# Reading a minibinder's interface with a phosphatase-domain protein

The starting design is a 94-residue minibinder that lays its third and fourth helices across the loops of its target, a tyrosine specific protein phosphatases domain-containing protein from Acidobacteriota.

Target sequence: MDMTWITSRIAVGGGIWNEENMQELVRKGVTHIIDMQIEFDDRPLAEPHGVYVLYNPTDDDFQIKPPELFQRGVDFALEALSDDESKVYIHCAAGVHRAPMMTLAIMRVLGWSLEKAKDLIQTRRYVVDFADCYVESVERFMEIYERAQPETTR

Starting design: GFKEVRQKLIKLLEKILNEAKSSPIGDKELIKHAEEVISQAKNYELTIEEIINEAYAILVEMKDLGYDEKAIQEFYEEAKEITKEFGRELVKNQ

Here is the predicted structure of the unmutated complex.
Amino acid sequence: MDMTWITSRIAVGGGIWNEENMQELVRKGVTHIIDMQIEFDDRPLAEPHGVYVLYNPTDDDFQIKPPELFQRGVDFALEALSDDESKVYIHCAAGVHRAPMMTLAIMRVLGWSLEKAKDLIQTRRYVVDFADCYVESVERFMEIYERAQPETTR
Amino acid sequence: GFKEVRQKLIKLLEKILNEAKSSPIGDKELIKHAEEVISQAKNYELTIEEIINEAYAILVEMKDLGYDEKAIQEFYEEAKEITKEFGRELVKNQ
């Protein structure tokens, strides 16, 4: 299974293509999956294991992504992480572009600076390629997210 | 089927290898990496998903080395289309 732990509770990687992949994730303690790929839908593989899946597909087209894509992933991840036993796996087909983008948004919402989050993800998963437009998409989402938070500073 | 997906991935990697060799950059380690993955894929030493992962890793390496970005983008588009085909084959065989 092509999976990399970024924190003790957040992992990034490639697709879940078969039962063996899913069993390995469950054995490693994954309880929640954010599926960013349009290529394959994890939900049929995950359901028998009681693993929660957000199907959040996007094309790897190097275009600016809408804030709603990130809001869905962030809401799901924050709910999952509210349970101390939960571990979240964010993935696309190869874990190079889309999954790192989504993970960056989640880490930003968790309080990481942009540069520290990028550095940690890149250092631990060397194949990650942060496309400029995807990073910009995350930062546009963060502007909207921060304005929407109760008691946040502007 | 899965056999056709594997063959398309091997052909993509051969195109990538040809670009790696024909470029003025000619990075020897990149060329060796691509040659090894092609050999392993042909000898069924890698699963289809491992071949996909290696193809993307080689493309990232090419980008970092400064290879032609238009060529790299075209390879990404082809890799994406083959990966979509793999997903469809998985659905058929559920």

Every structure and binding outcome here comes from computation, not experiment.

On helix 3, the binder's Glu49 meets the target's Trp17 and Asn18, while Tyr56 rests on Ala94 and Val96, and Lys63 pairs with Asp129. Helix 4 runs from the target's Phe62 and His97, past the acidic Asp59, Asp60 and Glu39, to Trp17 and Phe40. Each variant makes one swap in the parent, meaning the best design so far.

## 1. Y76F

Binder Tyr76, on helix 4, sits against the target's His97. With phenylalanine here, the modelled interaction gets stronger, and the variant becomes the parent.

The ring still meets His97, and binder Val60 gains a contact with target Asp129. The hydroxyl is apparently dispensable, perhaps because it is costly to shield from water.

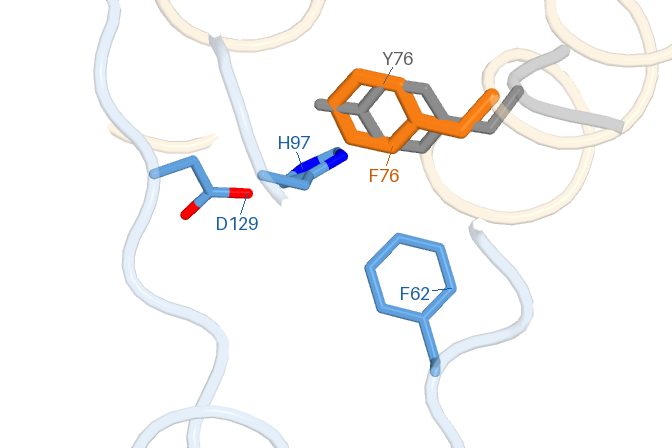
Y76F near target Phe62, His97 and Asp129, with the old side chain gray, the new one orange and target residues blue. Each close-up shows one of several predicted models, with close polar atoms joined by dashes; the discussion ignores those that don't recur across predictions.

## 2. A57M

On helix 3, the binder's Ala57 only grazes target Val127. The methionine variant is predicted to bind far worse, so alanine stays.

Methionine does reach Val127, but binder Asn53 loses target Asp2, and binder Val60 loses Val96 and Asp129. The longer side chain probably props the helix away from the surface.

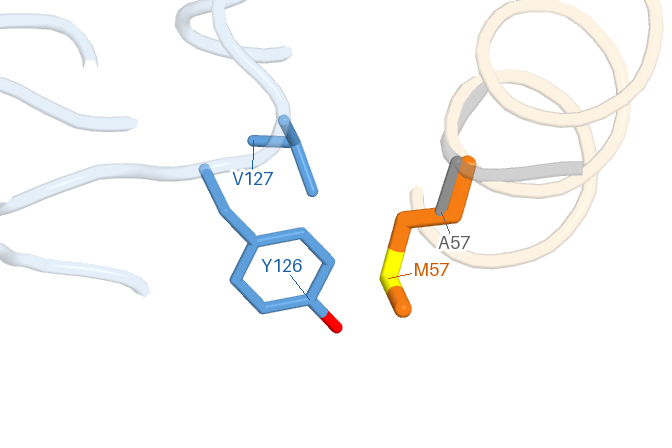
A57M beside target Tyr126 and Val127.

## 3. V60W

This swap puts tryptophan where binder Val60 nestles among the target's Val96, Val127 and Asp129. The modelled interaction gets much weaker, and the swap is dropped.

No reliable pose emerges. A likely explanation is that a space suited to valine cannot hold a double ring.

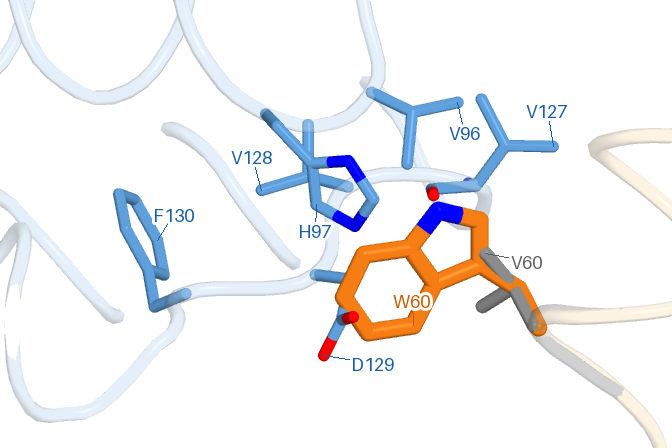
V60W laid onto the parent's pose, with target Val96, His97, Val127, Val128, Asp129 and Phe130.

## 4. D64K

Asp64, on the binder's helix 3, has no lasting contact with the target. Reversing its charge gives a variant predicted to bind better, and Lys64 is carried forward.

The lysine lies against target Tyr126 and hydrogen bonds to its backbone. Binder Glu61 also gains a hydrogen bond to Tyr126, while Asn53 lets go of target Asp2. Lysine's reach and hydrogen-bond-donating tip plausibly secure a loop that aspartate could not.

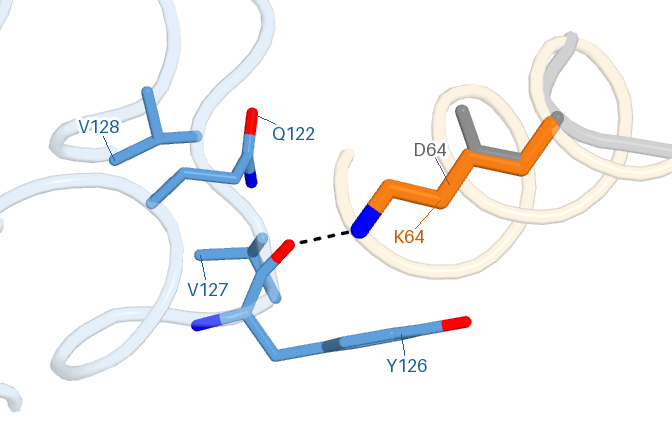
D64K with target Gln122, Tyr126, Val127 and Val128.

## 5. V91I

Near the end of helix 4, binder Val91 touches target Phe40. Isoleucine leaves the modelled interaction about the same, and the parent keeps valine.

The new side chain meets the same ring, so its extra carbon seems to add little.

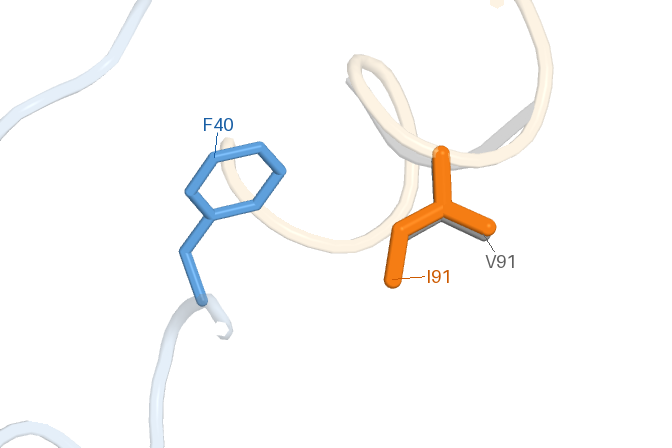
V91I next to target Phe40.

## 6. L90K

Lysine replaces binder Leu90, which spans the target's Trp17 and Phe40. Predicted binding is far worse, and leucine remains.

The variant cannot be placed on the target with confidence. Two aromatic rings make good company for leucine, and probably offer a charged group too little in return for the water it gives up.

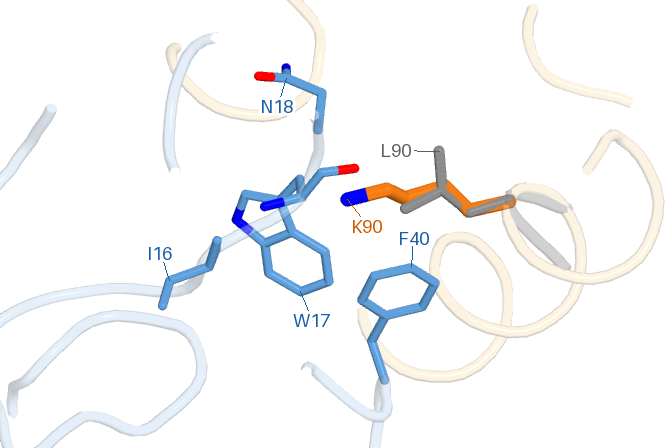
L90K laid onto the parent's pose, near target Ile16, Trp17, Asn18 and Phe40.

## 7. F76R

In the current parent, Phe76 contacts both Phe62 and His97 of the target. Arginine makes the modelled interaction much weaker and is not kept.

There is no dependable pose to inspect. With phenylalanine ahead of tyrosine and far ahead of arginine, the site appears to prefer a nonpolar ring.

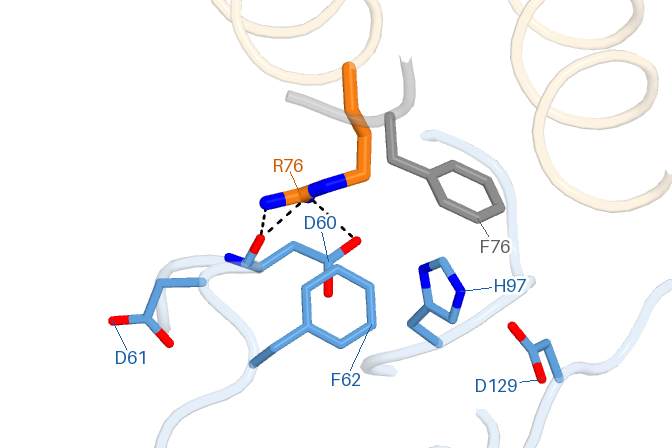
F76R with target Asp60, Asp61, Phe62, His97 and Asp129.

## 8. F86S

Binder Phe86, on helix 4, leans on target Trp17. With serine in its place, the design is predicted to bind far worse, so the parent stands.

The model finds no convincing arrangement for the pair. Small, polar serine presumably cannot replace the broad surface that phenylalanine presents to tryptophan.

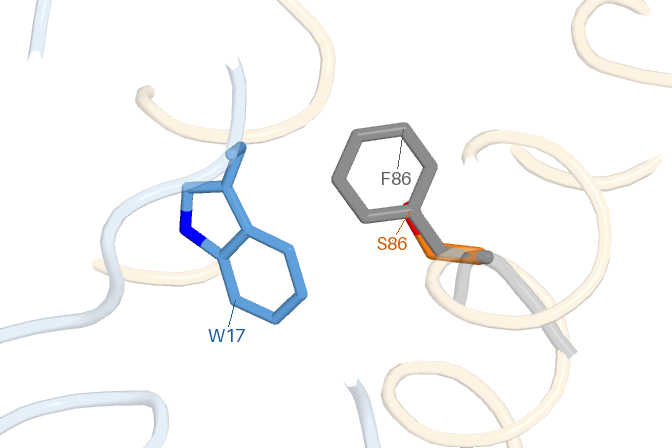
F86S laid onto the parent's pose, beside target Trp17.

## 9. E49P

The binder's Glu49 lies against target Trp17 from helix 3. Swapping in proline makes little difference to predicted binding, and glutamate is retained.

Proline keeps the Trp17 contact, suggesting that the charge is not essential. It often disrupts helices, but may be tolerated this close to the start of one.

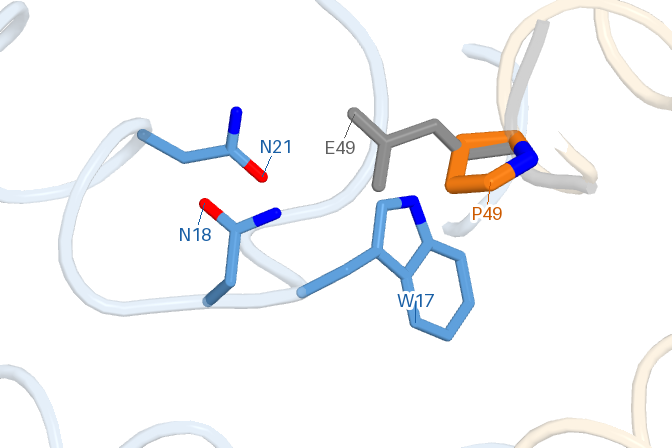
E49P with target Trp17, Asn18 and Asn21.

## 10. T83R

Arginine takes the place of binder Thr83, which fits against the target's Trp17 and Glu39. The modelled interaction weakens sharply, and the variant is set aside.

The binder adopts a different pose, with Arg83 touching target Phe62 and Ala131 and forming a salt bridge to Asp129. Arginine is probably too large for threonine's slot, and a new salt bridge need not repay the loss of the original fit.

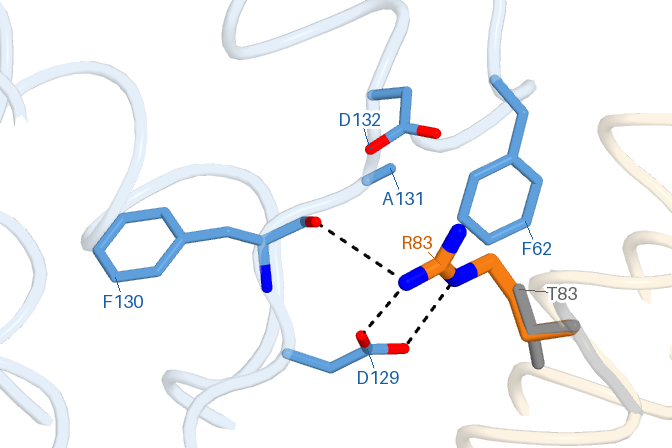
T83R with the parent laid onto the new pose, near target Phe62, Asp129, Phe130, Ala131 and Asp132.

## 11. K80S

Binder Lys80 lies along target Asp59 and Asp60, with a salt bridge to the first and a hydrogen bond to the backbone of the second. Shortened to serine, it gives a variant that is predicted to bind better and becomes the parent.

Ser80 only brushes target Glu39 and Asp60. Elsewhere, binder Glu77 gains a contact with target Phe62, and Val60 loses its contact with Asp129. These changes do not readily explain the gain, though a smaller residue may let helix 4 settle more comfortably.

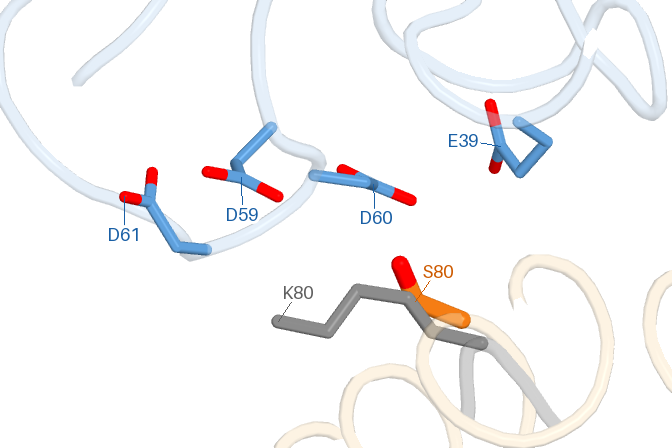
K80S with target Glu39, Asp59, Asp60 and Asp61.

## 12. K84H

One helical turn along, binder Lys84 touches target Ile38 and Glu39 and now forms a salt bridge with Asp59. Histidine weakens the modelled interaction, so lysine stays.

His84 keeps all three partners, but the salt bridge becomes a hydrogen bond. A mostly neutral ring likely suits this acidic patch less well than a full positive charge.

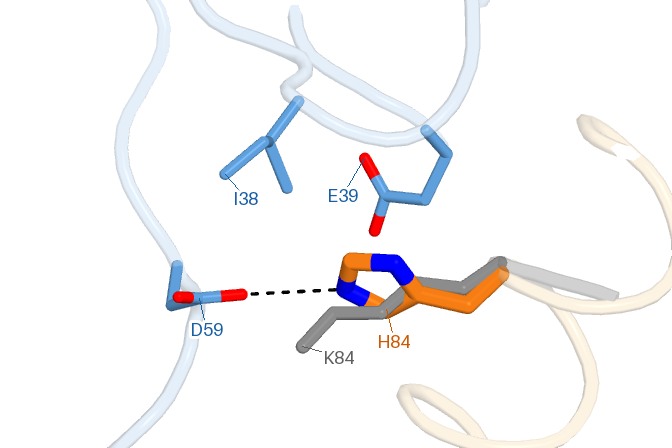
K84H beside target Ile38, Glu39 and Asp59.

## 13. K3E

Lys3 sits on the binder's first helix and makes no regular target contact. Predicted binding is essentially unchanged with glutamate, and the swap is not adopted.

Glu3 finds no partner either, as expected for a position away from the interface.

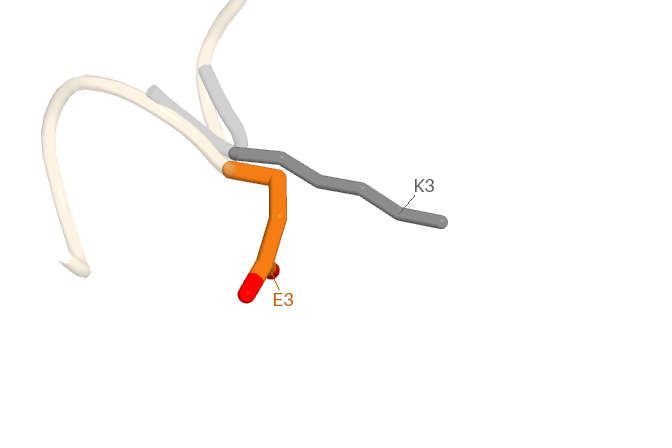
K3E, with no target residue close enough to draw.

## 14. Q73R

Binder Gln73, on helix 4, rests against target Phe62. The arginine variant is predicted to bind about as well, leaving the parent in place.

Arg73 touches the same ring. The contact may depend on the carbon stem both residues offer more than on their tips.

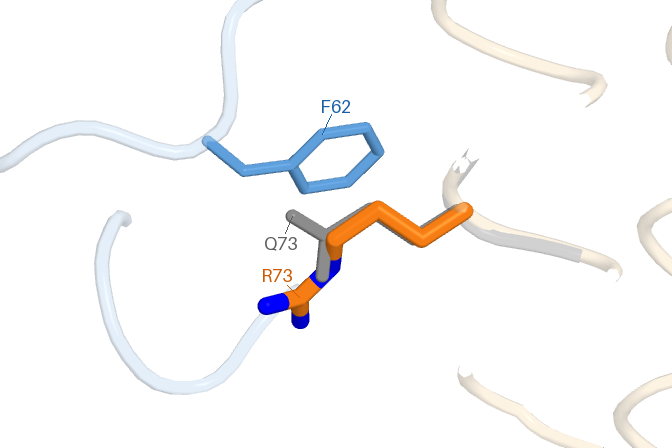
Q73R next to target Phe62.

## 15. I82L

Although it belongs to helix 4, binder Ile82 has no consistent contact with the target. The modelled interaction holds steady with leucine, and isoleucine is kept.

Leu82 also stays clear of the target, which probably explains why this mild swap matters so little.

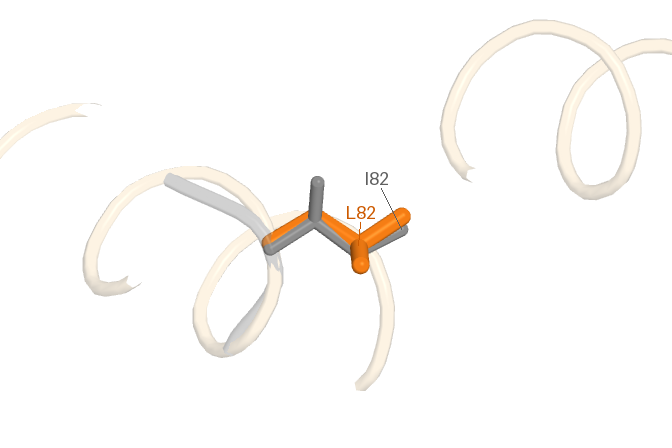
I82L, with no target residue near enough to show.

## What this target wants from a binder

The best design of the series carries Y76F + D64K + K80S. It is predicted to bind far better than the start, with a confidently modelled interface.

Final sequence: GFKEVRQKLIKLLEKILNEAKSSPIGDKELIKHAEEVISQAKNYELTIEEIINEAYAILVEMKKLGYDEKAIQEFFEEASEITKEFGRELVKNQ

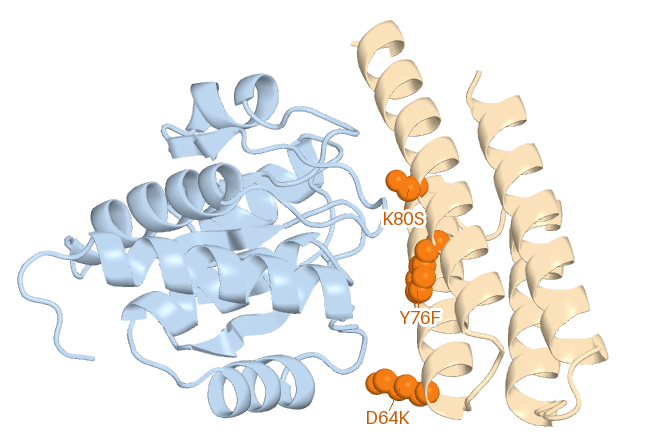
The final complex, with the target pale blue, the binder pale orange and side chains that differ from the start as orange spheres.

The predictions favor nonpolar side chains on helix 4 facing the target's rings: binder Phe76 against Phe62 and His97, Phe86 against Trp17, and Leu90 across Trp17 and Phe40. Each polar or charged replacement tried at these positions carries a large predicted cost.

They also favor compact residues at binder positions 57, 60 and 83, where alanine, valine and threonine do far better than the bulkier alternatives tried. Binder Tyr56 and Lys63 keep their starting contacts, but no variant tests them.

Positive charge is favored selectively. Lysine suits binder position 64, by target Tyr126, and position 84, by Asp59, yet serine is preferred at 80. The swaps at 3, 49, 73, 82 and 91 barely move predicted binding. Above all, the models argue against crowding the close-fitting positions or stripping the hydrophobic cover from the target's aromatic residues.